Biochemist: The target is a DUF6948 domain-containing protein from Sphingomonadales, or possibly one domain of it: MNDTNTTAAGKPVIVRTYSAGVHFGYLLERDGKEVRLASSRRLWRWYGAWTLSEIATSGLDTSKSKVAAPVEITLTEAIEIIDCTPEAVQSIEAAQWAA

The starting design is a 94-residue minibinder: GDKELEEILKDVRKGLSNKRLMKKLLRAAARGSKGYKKVAREYAKFLKQEPPDEKDQAEVNLEEIEELVKEAGNTKEQQEVLQIFKEEFAPILQ

A model of the two together, with the target as the first chain:
């Protein structure tokens, strides 16, 4: 039974990778350093927060920040997986790709 | 030393509410509280580790700190706090 149909997608997280940047997404699977995310959005540039913990807790500036459109992704060298609060999710999801 | 400054240092390690913590530090600096430079340096060392080592994001964070300094009053002491952050971030911005 893979990816069971229990509720919504997996829990929302921010993932910092060794060399592939910072990503927001819904955690579907984790196997060591490999992390599969649904509806994942790369955080290219963010304003309004100066730490990843702050983004995951309170969000970011939705008008200035650059958050990519959602994709399905497997990150192969995750080094931090940070749970997001509902407030942070609402903020990150409201951000649009500015360029 | 200053009890507020000690509380700021304690809270820095949580990595949360950084704009609020910076405003507290800038107010303490404007009052001439003893130790604000030491707290500023420890804070800057922590912050330069939190964003990825990306020049662009470090520049953005420093720009926002500059904006807060101007909003807080841009006093001599607050400019010294900003200079400390610039010094700590300089290797990333090279």
């Amino acid at each position: 039974m893979n990816d069971t149909n229990t509720t919504a997608a997996g829990k929302p997280v921010i993932v910092r990778t060794y060399s592939a940047g910072v990503h927001f997404g819904y955690l579907l699977e984790r196997d060591g350093k490999e992390v599969r995310l649904a509806s994942s959005r790369r955080l290219w540039r963010w304003y309004g927060a100066w730490t990843l913990s702050e983004i995951a807790t309170s969000g970011l500036d939705t008008s200035k920040s650059k958050v990519a459109a959602p994709v399905e992704i497997t990150l192969t060298e995750a080094i931090e997986i940070i749970d997001c609060t509902p407030e942070a999710v609402q903020s990150i999801e409201a951000a649009q790709w500015a360029a | 030393g200053d009890k507020e400054l000690e509380e700021i240092l304690k809270d820095v390690r949580k990595g949360l509410s950084n704009k609020r913590l910076m405003k507290k530090l800038l107010r303490a600096a404007a009052r001439g509280s003893k130790g604000y430079k030491k707290v500023a340096r420890e804070y800057a060392k922590f912050l330069k580790q939190e964003p990825p080592d990306e020049k662009d994001q470090a520049e953005v964070n420093l720009e926002e700190i500059e904006e807060l300094v101007k909003e807080a009053g841009n006093t001599k002491e607050q400019q010294e706090v900003l200079q400390i952050f610039k010094e700590e971030f300089a290797p990333i911005l090279q």

How does it sit?

Structural biologist: It gathers around W50, a tryptophan in a target loop. Binder residues N18, K19 and M22 in helix 2, L47 in helix 3, and N61, E64, I65 and L68 in helix 4 all lie against it. The binder's L16 meets a target helix at S53 and T57, while its Q57 and V60 cover target R45 to Y47. These structures and every change in binding are computed predictions, not experimental observations.

Biochemist: Each trial modifies the best design so far, the parent. What does Y43→F + N61→L do?

Structural biologist: Predicted affinity rises, and the pair becomes the parent. In helix 3, Y43 has no stable target contact, whereas F43 grazes target W50. L61 rests on that tryptophan as the asparagine does. Both substitutions remove polar groups near the indole ring, which may suit it, but their contributions can't be separated.

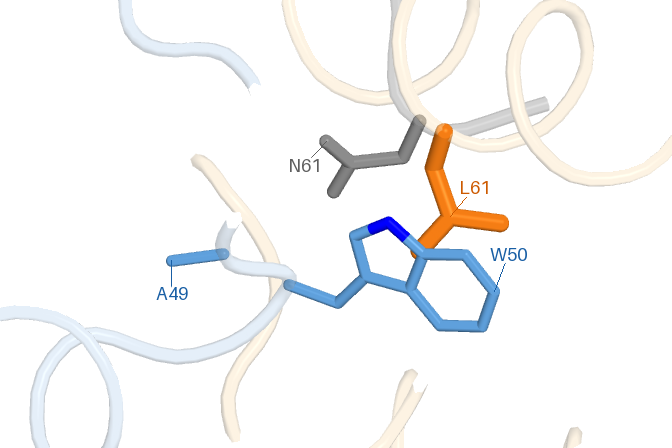
N61→L beside target A49 and W50, with the old side chain gray, the new one orange and target residues blue. Throughout, dashed lines are the polar contacts of just the one model drawn; the discussion ignores those that don't recur across predictions.

Biochemist: What about I65→K, in helix 4?

Structural biologist: Predicted affinity falls sharply, so I65 stays. The isoleucine sits against target W50, and the lysine variant can't be placed reliably on the target. Putting a charge in this nonpolar spot is probably costly.

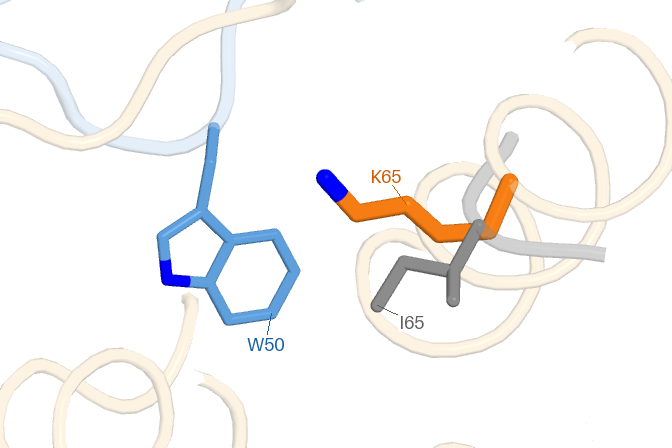
I65→K next to target W50.

Biochemist: And S17→A + F43→Y?

Structural biologist: That pair makes predicted affinity fall and is dropped. The binder's loop residue 17 trades its backbone hydrogen bond to target E54 for faint contacts, while residue 43 skims target W50 either way. Binder G15, L16 and N18 also lose contacts with target T51, S53 and W50, respectively. The loop seems to shift, though either substitution could be responsible.

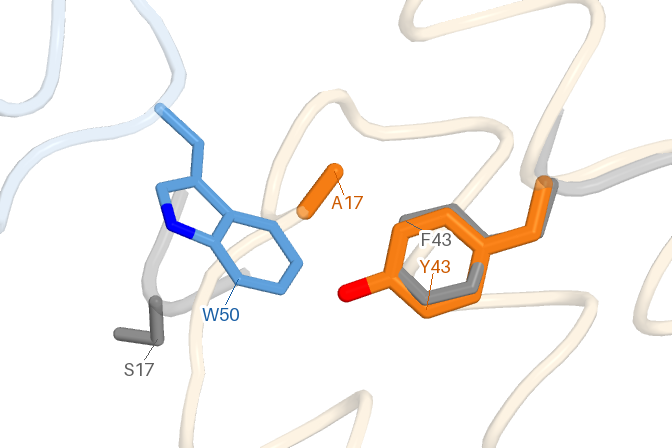
S17→A + F43→Y near target W50, with the old binder laid onto the new pose.

Biochemist: How does L16→H + E67→Y fare?

Structural biologist: There is a large fall in predicted affinity, and the parent stands. Binder L16 lies along target S53, E54 and T57, but histidine only brushes T51 and E54. In helix 4, Y67 gives up the glutamate's marginal contact with target K64. Losing leucine's fit against the target helix looks the likelier cause.

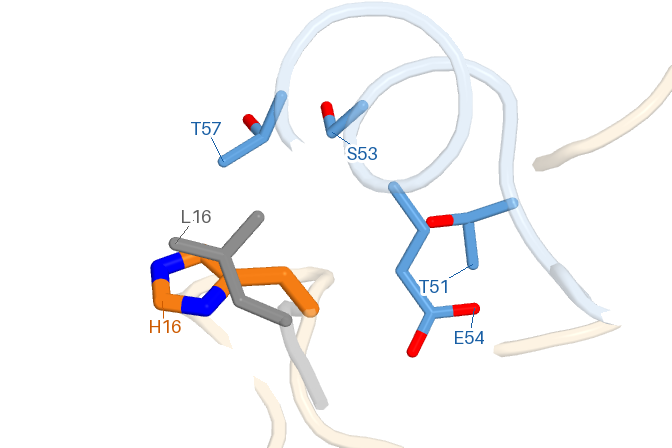
L16→H with target T51, S53, E54 and T57.

Biochemist: What happens with K45→E + Q57→N?

Structural biologist: Predicted affinity falls steeply, and neither is kept. Binder Q57 leans on target R45 and W46 and hydrogen-bonds to the W46 backbone. The shorter asparagine loses R45 but keeps W46 and adds a bond to the target's W44 backbone, and binder E63 gains one to target Y47. The charge reversal in helix 3 lies off the interface. These contacts don't explain so large a loss.

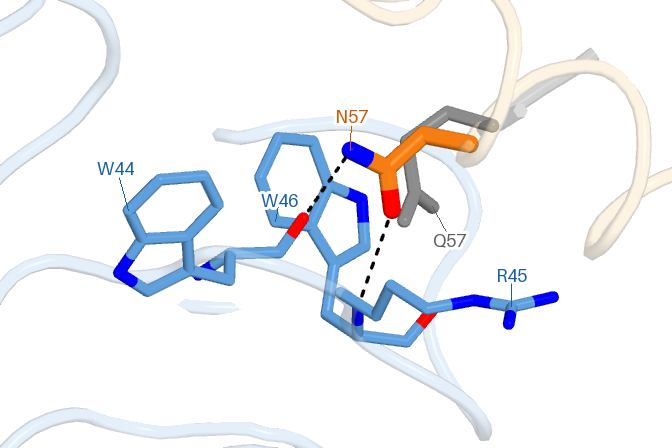
Q57→N alongside target W44, R45 and W46.

Biochemist: And N18→M alone, in helix 2?

Structural biologist: Predicted affinity rises, so M18 joins the parent. Methionine gives up asparagine's side-chain hydrogen bond to target E54, but retains the backbone bond and the packing against W50 and E54, and also reaches T51. Hydrogen bonds appear from the binder's Q49 backbone to target R16 and from binder E50 to the target's L52 backbone. A longer nonpolar chain seems worth more here than the polar bond it replaces.

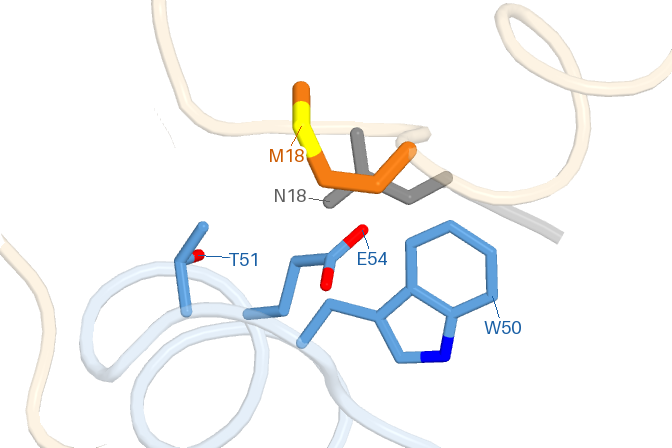
N18→M among target W50, T51 and E54.

Biochemist: What does L61→K do?

Structural biologist: Predicted affinity hardly moves, and L61 remains. Lysine still lies against target W50, although the new bonds to target R16 and L52 disappear. Its hydrocarbon stem may stand in for leucine while the charged tip reaches water, something position 65 may not allow.

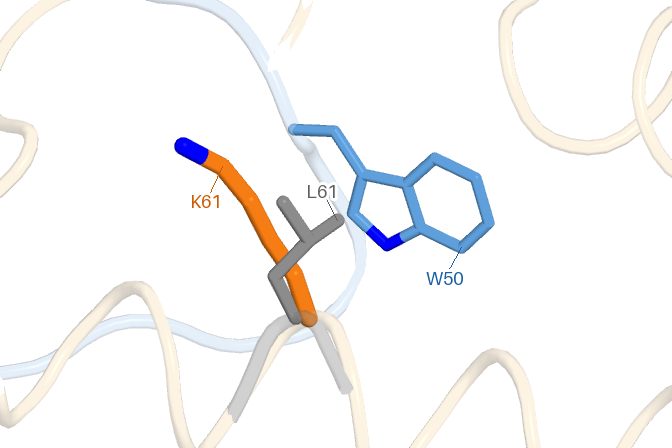
L61→K beside target W50.

Biochemist: How about I65→F?

Structural biologist: Predicted affinity falls, so the parent keeps isoleucine. Both side chains contact target W50, so the contacts alone give no reason. Since lysine also does poorly here, I infer that the site favors isoleucine's compact shape as well as its nonpolar character.

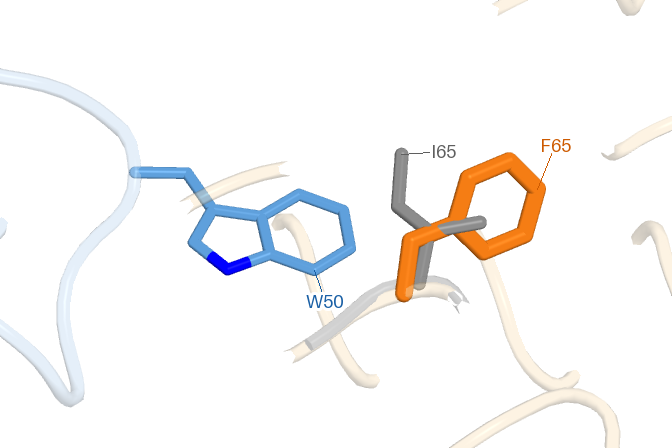
I65→F with target W50.

Biochemist: What comes of M18→S + E50→I?

Structural biologist: A steep fall in predicted affinity rules the pair out. Serine restores a side-chain hydrogen bond to target E54 but no longer reaches T51. In helix 3, binder E50 touches target T51 and bonds to the L52 backbone; isoleucine does neither and merely grazes R16. Binder Q49 loses its bond to R16 too. Both substitutions withdraw from target T51, so both may contribute.

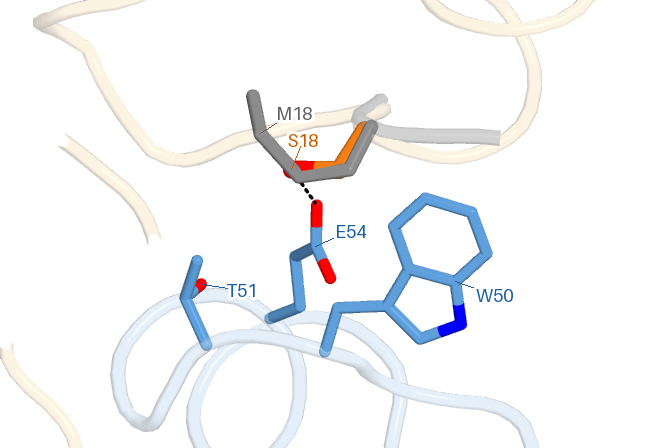
M18→S near target W50, T51 and E54.

Biochemist: And L16→F + F43→V?

Structural biologist: Predicted affinity falls, leaving the parent unchanged. F16 meets target S53 and T57, where the parent's leucine meets S53 and E54. The small V43 loses phenylalanine's light touch on target W50, and binder E50 loses its bond to target L52. An altered loop fit or a gap beside the tryptophan could account for it.

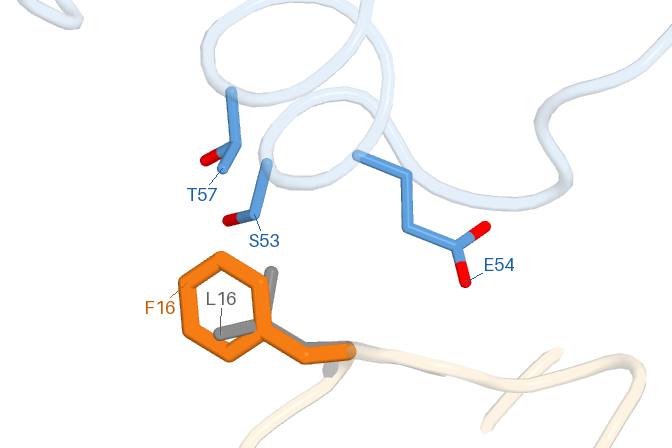
L16→F beside target S53, E54 and T57.

Biochemist: What about M22→W + P51→Q?

Structural biologist: Predicted affinity is about level, and neither is adopted. Binder W22 contacts target W50 as methionine does. In the loop after helix 3, Q51 exchanges proline's packing on target W46 for hydrogen bonds to R16 and the W50 backbone. Binder P52 and D56 pick up target W46 and R45, but binder Q49 and E50 lose their bonds. The gains and losses may cancel.

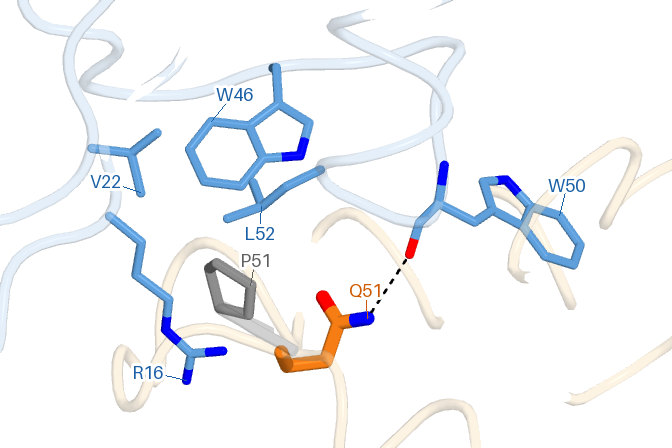
P51→Q with target R16, V22, W46, W50 and L52.

Biochemist: How does S17→H fare?

Structural biologist: It leaves predicted affinity essentially unchanged, so S17 stays. Either residue bonds to target E54 through its backbone, which may explain why the larger side chain is tolerated. Binder F43 settles against target W50, with no evident benefit.

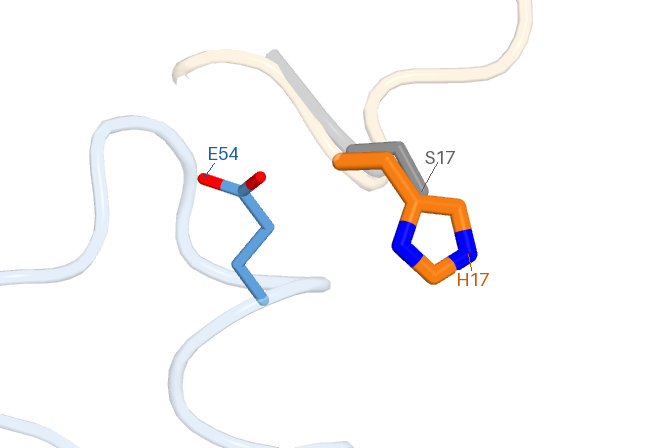
S17→H next to target E54.

Biochemist: And L47→D + E50→I, both in helix 3?

Structural biologist: Predicted affinity falls a long way, and the pair is discarded. Aspartate loses leucine's contact with target W50, and I50 again forfeits target T51 and L52. Binder F43 moves against W50, but binder E64 stops packing there and Q49 releases target R16. A short, charged side chain is probably poor cover for the indole, though I50 may share the blame.

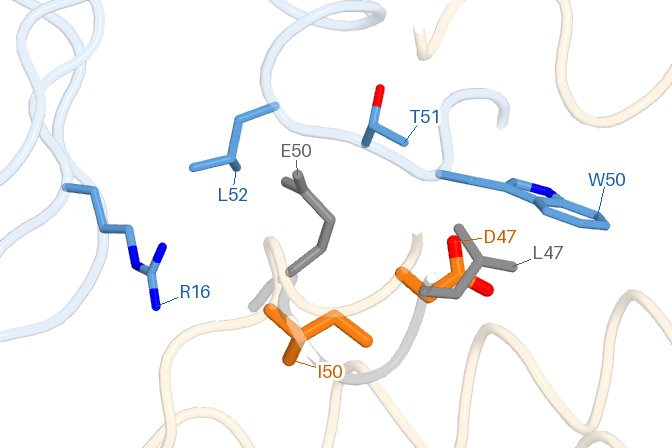
L47→D + E50→I with target R16, W50, T51 and L52.

Biochemist: What does Q49→E + P52→K do?

Structural biologist: Predicted affinity holds steady, and the parent is retained. In helix 3, binder residue 49 goes from a backbone bond with target R16 to a glancing contact. Binder loop residue 52 has no lasting contact as either proline or lysine. The bond to R16 therefore appears dispensable.

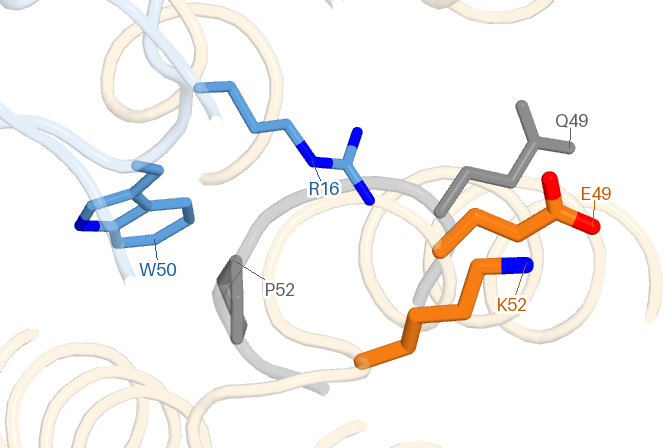
Q49→E + P52→K near target R16 and W50.

Biochemist: What happens with L47→Y + D56→M?

Structural biologist: The fall in predicted affinity is large, so neither carries forward. Y47 keeps target W50 and adds T51, but binder E50 loses T51 and L52, and Q49 loses R16. In helix 4, residue 56 just swaps a faint contact with target R45 for one with W44. The bulky tyrosine may displace its neighbors, though this trial doesn't isolate it.

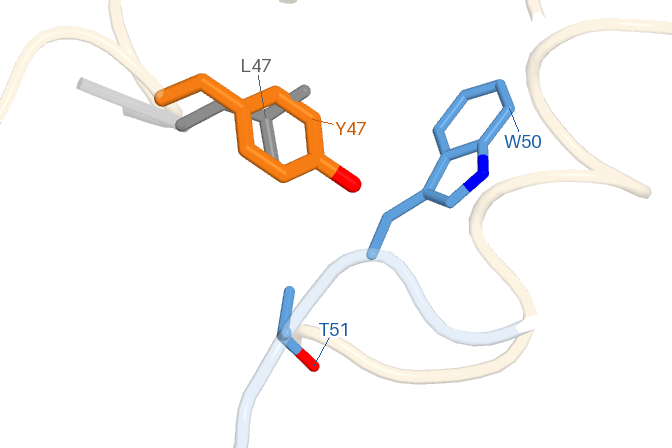
L47→Y beside target W50 and T51.

Biochemist: And P51→V + E54→M on the binder?

Structural biologist: Predicted affinity rises, and both enter the parent. V51 only skims target W46, W50 and T51, whereas P51 rests on W46. In helix 4, M54 loses the glutamate's slight contact with target G21. The gains lie elsewhere: binder P52 now nestles against target W46 and L52, and F43 against W50, while Q49 and E50 lose their bonds and E50 leaves target T51. The loop may resettle in favor of nonpolar packing, but neither substitution can take sole credit.

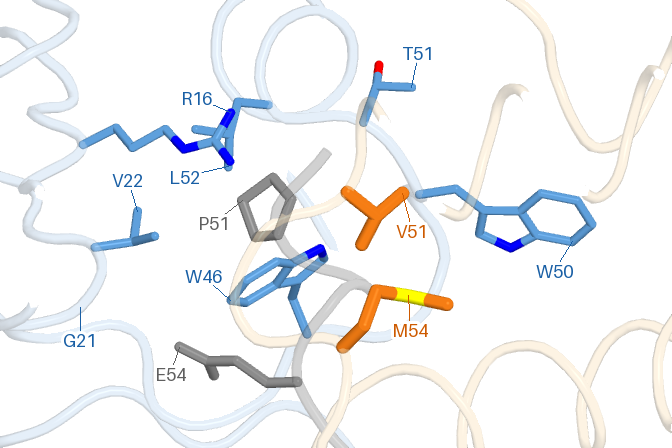
P51→V + E54→M with target R16, G21, V22, W46, W50, T51 and L52.

Biochemist: How about L16→D + P52→Y?

Structural biologist: Predicted affinity falls, and the parent stands. Aspartate grazes target E54, where leucine covers S53 and E54. Binder P52 fits among target R16, V22, W46 and L52, but tyrosine only brushes R16, and F43 loosens from target W50. Binder D53 gains a salt bridge to R16, and binder E50 and M54 reach target T51 and W46, apparently too little to replace the lost packing.

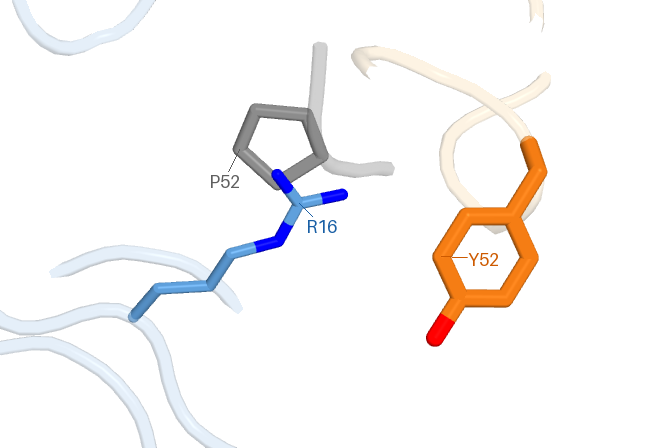
P52→Y near target R16, with the old binder laid onto the new pose.

Biochemist: Which design comes out best overall?

Structural biologist: The one carrying N18→M + Y43→F + P51→V + E54→M + N61→L. Its predicted affinity is far above the starting design's, and its interface is modelled with confidence: GDKELEEILKDVRKGLSMKRLMKKLLRAAARGSKGYKKVAREFAKFLKQEVPDMKDQAEVLLEEIEELVKEAGNTKEQQEVLQIFKEEFAPILQ

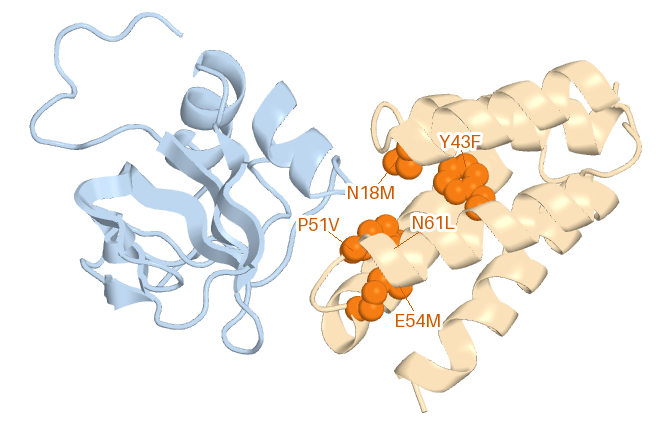
The final complex, with the target pale blue, the binder pale orange and side chains that differ from the start as orange spheres.

Biochemist: So what does this target want from a binder?

Structural biologist: The predictions favor a largely nonpolar cradle for target W50, built from binder M18, M22, F43, L47, L61, I65 and L68, with K19 alongside. Single substitutions support methionine over asparagine at 18 and isoleucine over lysine or phenylalanine at 65, while 61 tolerates lysine.

Around that cradle, they favor binder L16 against the target helix, a compact P52 among target R16, V22, W46 and L52, and V60 against target R45 and Y47. The polar anchors are the binder's G15 backbone to target T51, its S17 and M18 backbones to target E54, Q57 to the target's W46 backbone, and E64 to target G48 and W50.

They disfavor lysine or an aromatic ring at binder position 65. With less certainty, because those substitutions come in pairs, they also disfavor replacing L16 or L47, shortening Q57, or putting isoleucine at binder position 50. Extra hydrogen bonds or a salt bridge don't guarantee higher predicted affinity, and well-fitted nonpolar packing appears to be the better guide.